The target is chorismate mutase from Bombilactobacillus, or possibly one domain of that protein.

Target sequence: MAKLIDYDAQMMNLDQQILQLFVKKLDLARKSVRQKQIQGELLSTRGQDIEADATQLDLIQRPEYREYLKDLLRDLRIVTRQYQANLYRQQSTSSK

Starting binder, an 84-residue minibinder: MNKAVKTIEELVELAKEILKKEPPETALPKIWALLGAAQAVLRDAKEKNTVTPEEKDKIYDLAEETLDEVIITVNREAIENAEN

A model of the two together, with the target as the first chain:
């Protein structure tokens, strides 16, 4: 008697874990914006994070996934910076 | 020239022109819409495997450059508001 593995269900469960981690990252991004506004600091443009991305990808040591993970990091950064820009502008204009 | 790359280059140039010509109140919602369109073009190109890794990297660079311009604009707006 062979068991069928529902890989789609397992992937959906992992998707939930990924989303929960990204919520934590977005919460930190929001706190970072709040701290910058209190301190009178401006938002950073994209920085020297390209080298940090390469370091993270090298540590994983899965070359078959490297291009997919590189794309994911850039997608996450785009979403995160978009969120931060929106929050920063929203708070800057509404304080008047 | 790759069709997806050309499309995204045109969207980025339009975004930069809008940021030059319009105040942030009208420009920024348009730029967010253009970034959404660029991401959709990129997603379609990746799904169909019609871009090389180098072309994909260029598209991401263009999108991130546009985000830099948005951030610079938001920063300038914040400086101007603080000076008033």
């Amino acid at each position: 008697m062979a068991k069928l593995i529902d890989y789609d269900a397992q992937m959906m469960n992992l998707d939930q874990q990924i989303l929960q981690l990204f919520v934590k990252k977005l919460d930190l991004a929001r706190k970072s914006v709040r701290q910058k506004q209190i301190q009178g600091e401006l938002l950073s443009t994209r920085g020297q994070d390209i080298e940090a991305d390469a370091t993270q990808l090298d540590l994983i040591q899965r070359p078959e996934y490297r291009e997919y993970l590189k794309d994911l990091l850039r997608d996450l950064r785009i979403v995160t910076r978009q969120y931060q820009a929106n929050l920063y502008r929203q708070q800057s204009t509404s304080s008047k | 020239m790759n069709k997806a790359v050309k499309t995204i280059e045109e969207l980025v140039e339009l975004a930069k022109e809008i940021l030059k010509k319009e105040p942030p109140e009208t420009a920024l919602p348009k730029i967010w819409a253009l970034l959404g369109a660029a991401q959709a073009v990129l997603r379609d190109a990746k799904e169909k495997n019609t871009v090389t890794p180098e072309e994909k990297d260029k598209i991401y660079d263009l999108a991130e450059e546009t985000l830099d311009e948005v951030i610079i604009t938001v920063n300038r707006e914040a400086i101007e508001n603080a000076e008033n």

The site on the target combines a loop, L42 to Q48, with a helical stretch from E67 to T93 that mixes charged, polar and hydrophobic side chains. The binder faces it with helices 2 and 3. All structures and outcomes here come from computation rather than measurement. Each mutant is made from, and compared with, the best binder so far, called the baseline.

## Mutant 1: V74T

Problem: Is V74T predicted to make this binder stickier to the target?

Solution: No, less sticky, by prediction. Binder V74, on helix 3, rests against target Y88 and R89. Threonine has a similar shape but swaps a methyl for a hydroxyl, which may suit this spot poorly. The mutant yields no reliable structure against which to check that idea.

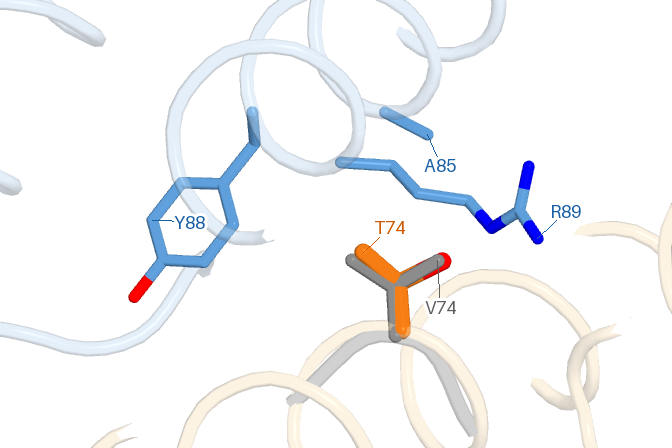
V74T, with the old side chain in gray, the new one in orange, and target A85, Y88 and R89 in blue. The close-ups each come from a single predicted structure, whose polar contacts are dashed; only those that persist from model to model count as bonds in the text.

## Mutant 2: V74E

Problem: Does V74E favour predicted binding or disfavour it?

Solution: It strongly disfavours predicted binding. Glutamate might seem a natural partner for target R89, but again the complex cannot be modelled with confidence. Together with threonine, it suggests that the surface of target Y88 and R89 prefers a nonpolar neighbour here.

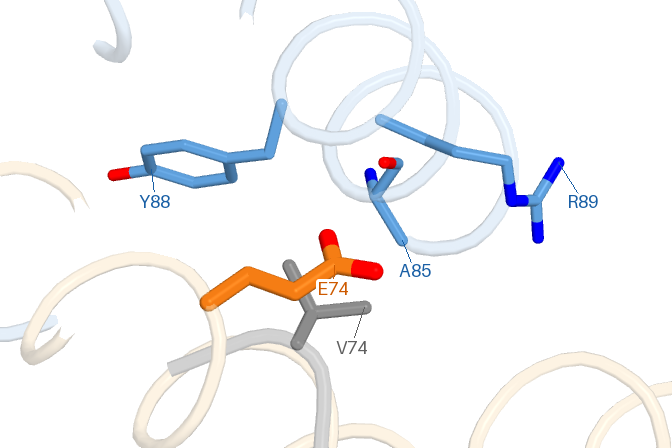
V74E beside target A85, Y88 and R89.

## Mutant 3: Q39L

Problem: What verdict would you give Q39L for binding the target?

Solution: Favourable; predicted binding goes up. On binder helix 2, Q39 only grazes target I78, whereas leucine settles against it, plausibly a better hydrophobic match. Binder L35 also gains contact with target Q82, while binder K46 loses its salt bridge to target D71. Q39L joins the baseline.

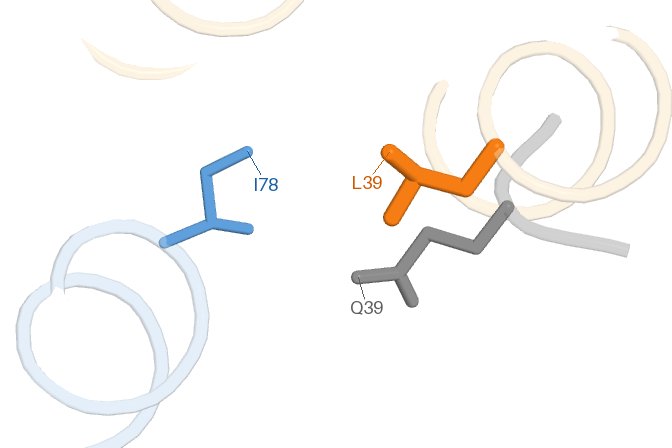
Q39L beside target I78.

## Mutant 4: Y60N

Problem: Is the Y60N mutant worse at binding than the baseline?

Solution: Yes, it is predicted to be worse. Binder Y60, on helix 3, lies across target D71, R74, D75 and I78 and hydrogen-bonds to D75. Asparagine reaches only R74, and binder L28 and L35 lose contacts too. The broad aromatic ring probably provides coverage that a small amide cannot.

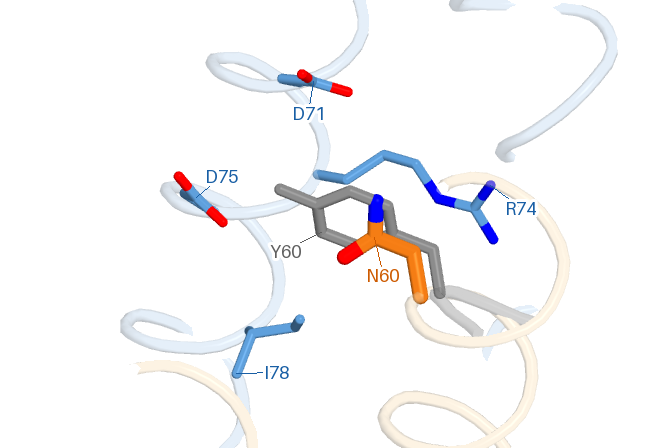
Y60N with target D71, R74, D75 and I78.

## Mutant 5: I72T

Problem: Can you tell me whether I72T improves affinity for the target?

Solution: No, computed affinity is steady. Both side chains merely brush target T45 from helix 3, so there seems little to gain or lose. The baseline keeps isoleucine.

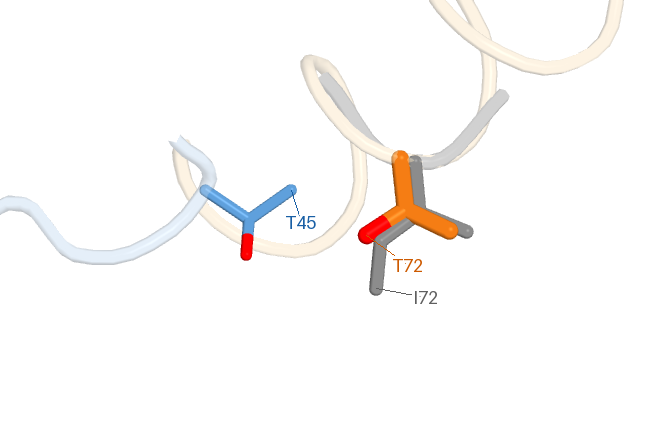
I72T beside target T45.

## Mutant 6: L67K

Problem: Does L67K make this a weaker binder?

Solution: Yes, weaker in the prediction. Binder L67, on helix 3, nestles among target I78, R81 and Q82. Lysine keeps the first two contacts but brings its positive charge close to R81, which loses its salt bridge to binder D68. Repulsion is a likely cause.

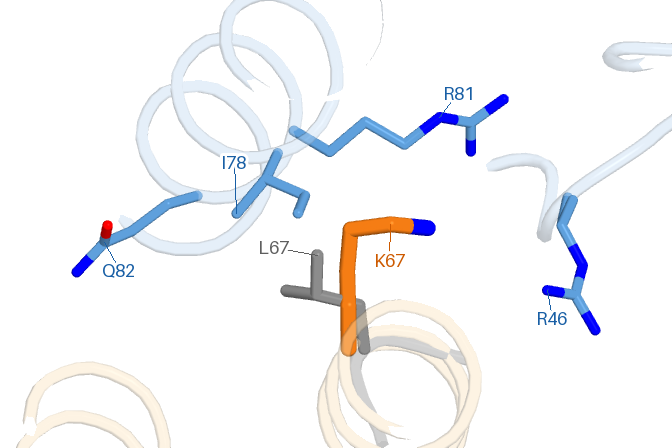
L67K with target R46, I78, R81 and Q82.

## Mutant 7: E65G

Problem: Does E65G make the binder stickier?

Solution: No, it is modelled as about equally sticky. Neither residue makes lasting contact with the target from this spot on helix 3. Glycine can destabilize a helix, but no cost shows here, nor any net benefit as binder K46 regains its salt bridge to target D71. The baseline stands.

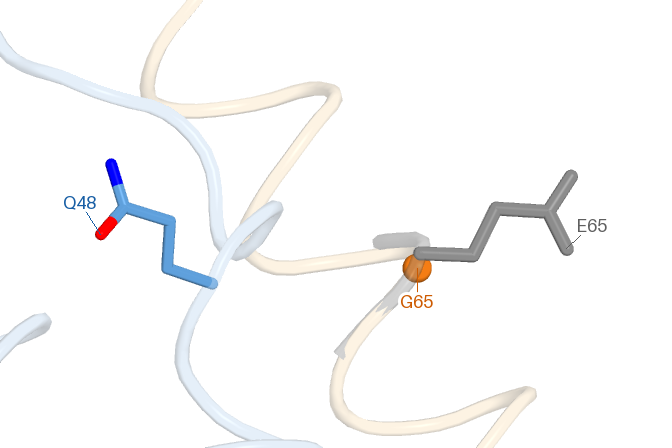
E65G near target Q48.

## Mutant 8: E65M

Problem: Does E65M favour binding or disfavour it?

Solution: Neither, the prediction suggests. Methionine just reaches target R46, while binder E77 stops packing against target R89. Binder position 65 appears too peripheral for added hydrophobic surface to help, and glutamate stays.

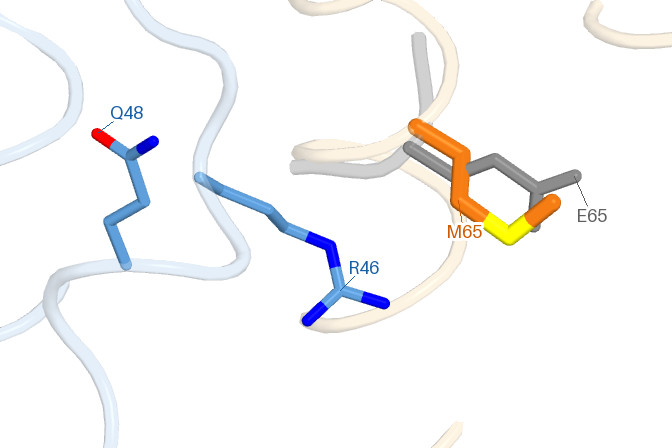
E65M near target R46 and Q48.

## Mutant 9: D61E

Problem: What is your verdict on D61E?

Solution: Neutral; predicted binding is flat. Binder D61, on helix 3, forms a salt bridge with target R74. The longer glutamate finds no stable partner, and binder E64 also lets go of R74. These bridges may contribute little, as is common for ion pairs exposed to water. The change is not kept.

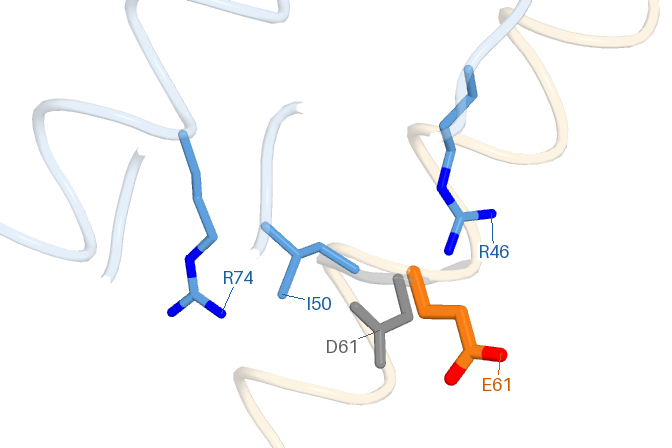
D61E with target R46, I50 and R74.

## Mutant 10: Y60D

Problem: Does the Y60D mutant bind worse than the baseline?

Solution: Yes, its computed binding is worse. Aspartate gains salt bridges to target K70 and R74 but gives up tyrosine's packing and hydrogen bond. Binder W32 also loses packing against target A85 and N86. As with asparagine, the missing ring seems the likely cost, and new charge pairs do not repay it.

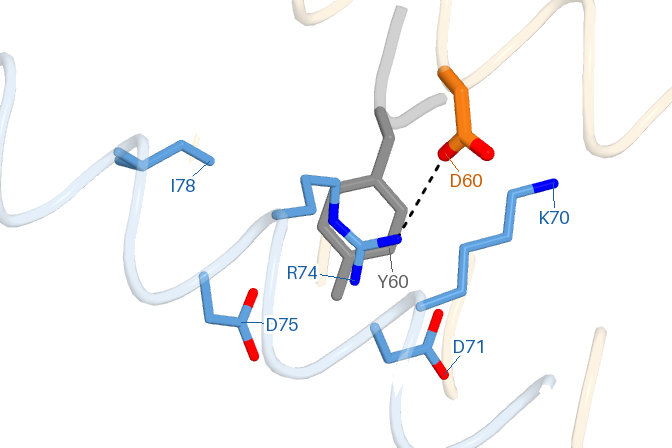
Y60D with target K70, D71, R74, D75 and I78.

## Mutant 11: P53I

Problem: Would you say that P53I improves affinity?

Solution: No, predicted affinity holds level. Binder P53, early in helix 3, has no consistent target contact, while isoleucine leans on target E67. A hydrophobic group against a charged residue at the rim probably offers little. Proline stays.

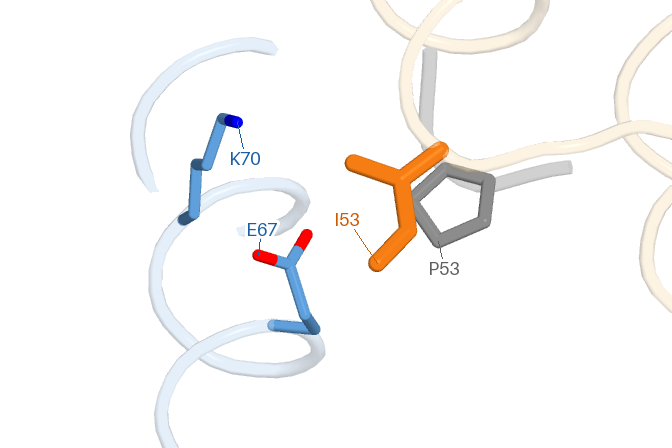
P53I near target E67 and K70.

## Mutant 12: I71H

Problem: Does I71H weaken the binder's hold?

Solution: Yes, the modelled hold is weaker. Binder I71, on helix 3, sits against target L43. Histidine keeps that contact, adds target R81, Q84 and A85, and hydrogen-bonds to the R81 backbone. However, binder N75 trades its hydrogen bond to the target L43 backbone for one to target Y88, and binder V74 leaves target R89. The polar ring may gain its contacts at its neighbours' expense.

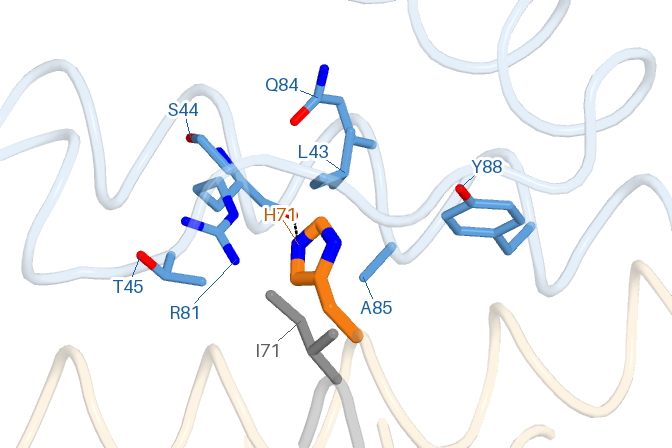
I71H with target L43, R81, Q84, A85 and Y88.

## Mutant 13: K46Y

Problem: Is the binder any stickier with K46Y?

Solution: No, it is expected to be less sticky. In the baseline, binder K46 on helix 2 only skims target D71 and D75. Tyrosine lies against target Y68 instead, while binder D61 and E64 lose their bridges to target R74. Since D61E loses those bridges harmlessly, removing a positive charge near the target's acids may matter more.

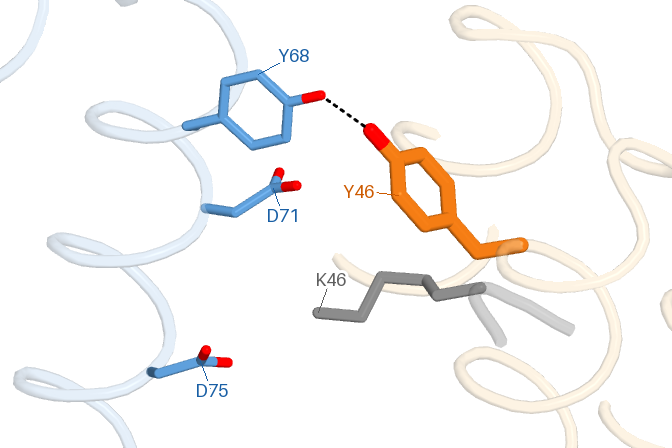
K46Y with target Y68, D71 and D75.

## Mutant 14: N75L

Problem: Is binding favoured or disfavoured by N75L?

Solution: Heavily disfavoured, in the prediction. Binder N75, on helix 3, touches target L42 and hydrogen-bonds to the backbone of target L43. Leucine's side chain cannot make that bond, so an anchor to the loop is probably lost. No dependable bound structure emerges to confirm this.

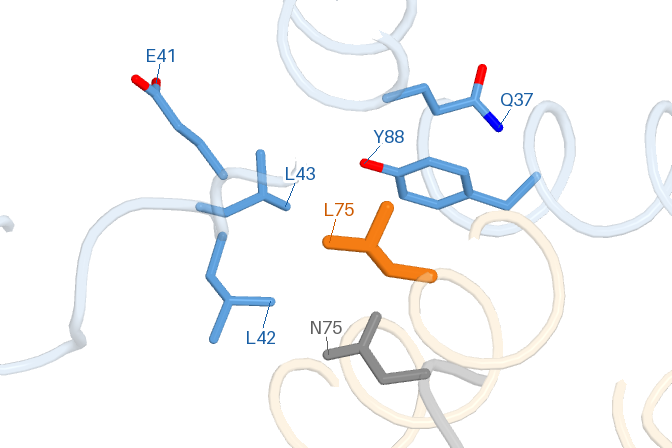
N75L with target Q37, E41, L42, L43 and Y88.

## Mutant 15: A63V

Problem: What verdict does A63V deserve?

Solution: Favourable; computed binding rises. Binder A63, on helix 3, makes no persistent contact, but the larger valine reaches target I78, plausibly filling a gap. The surroundings shift as well: binder P24, K46 and I71 gain contacts, while binder L35, L39 and L67 lose some, so the benefit may not be purely local. A63V joins Q39L in the baseline.

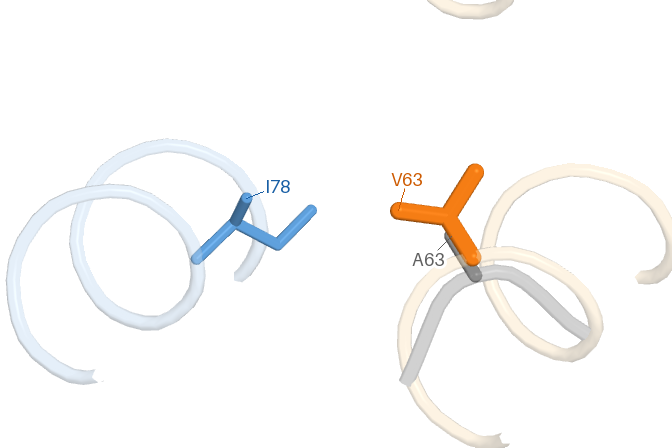
A63V beside target I78.

## Mutant 16: I71V

Problem: Is the I71V mutant worse at binding than the baseline?

Solution: No, the two are predicted to be comparable. Binder I71 now meets target L43, T45 and A85. Valine gives up A85 but retains the loop contacts, and binder L67 regains target R81. A smaller branched hydrophobic residue apparently suffices, though the baseline keeps isoleucine.

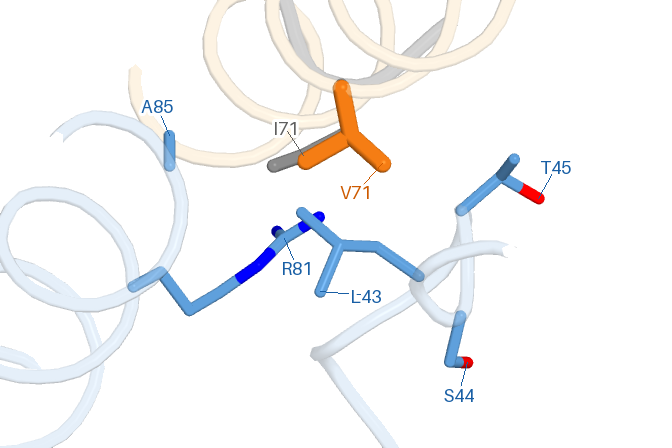
I71V with target L43, S44, T45, R81 and A85.

## Mutant 17: L67K

Problem: With A63V in place, does L67K make a weaker binder?

Solution: Yes, a far weaker one, by prediction. Binder L67 now packs only against target I78. Lysine adds contact with target R81, again setting like charges together. Repulsion fits both lysine results, but the contacts do not explain why this loss is larger.

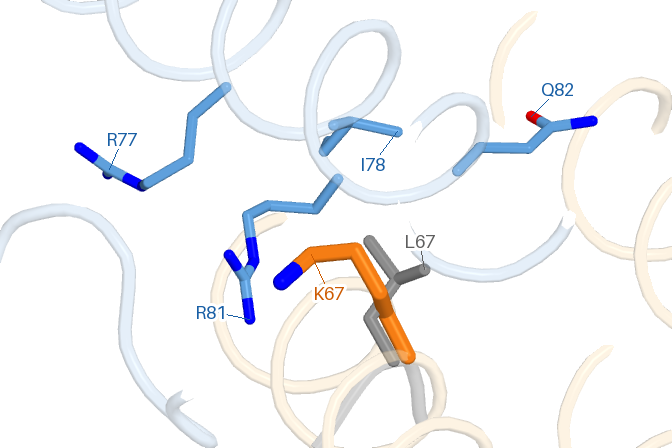
L67K with target R77, I78, R81 and Q82.

## Mutant 18: L67V

Problem: Does L67V make a weaker binder?

Solution: No, the prediction is a stronger one. Where leucine touches target I78, valine rests against target R81, without lysine's charge. The shorter side chain may fit better beside binder V63, although this exchange of contacts does not itself explain the gain. L67V is kept.

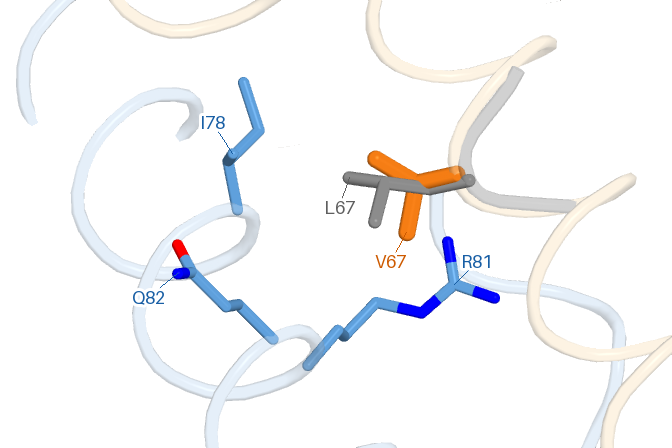
L67V with target I78, R81 and Q82.

## What the target wants

The best design carries Q39L, A63V and L67V, and is predicted to bind far better than the start.

Final sequence: MNKAVKTIEELVELAKEILKKEPPETALPKIWALLGAALAVLRDAKEKNTVTPEEKDKIYDLVEETVDEVIITVNREAIENAEN

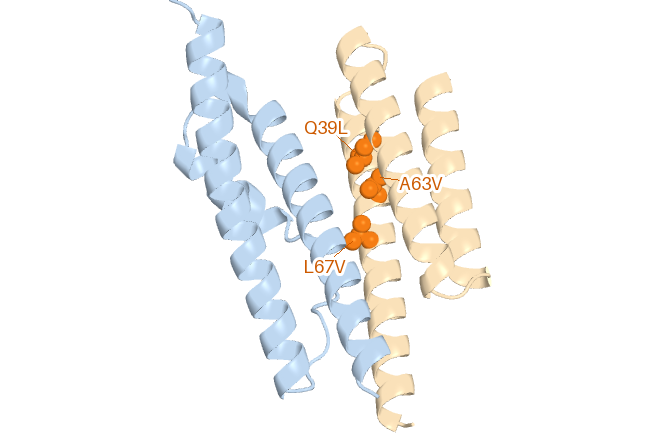
The whole final complex, with the target in pale blue, the binder in pale orange, and side chains that differ from the start as orange spheres.

The predictions favour an interface carried mainly by binder helix 3. They prefer tyrosine at 60, spread across the target helix, and asparagine at 75, bonded to the backbone of the target loop. Valine suits position 74 against target Y88 and R89, and either isoleucine or valine serves at 71. Around target I78 and R81, they favour leucine at binder position 39 and valines at 63 and 67, although L39 and V63 are not among the final model's steady contacts. Binder W32 covers target Q82, A85 and N86, but no mutant tests its importance.

The predictions also favour keeping lysine at binder position 46, near the target's acids, and are indifferent to the changes tried at 53, 61, 65 and 72. They argue against small polar residues at 60, positive charge at 67, histidine at 71, polar or charged residues at 74, and leucine at 75. Overall, they reward well-fitted packing more than extra salt bridges.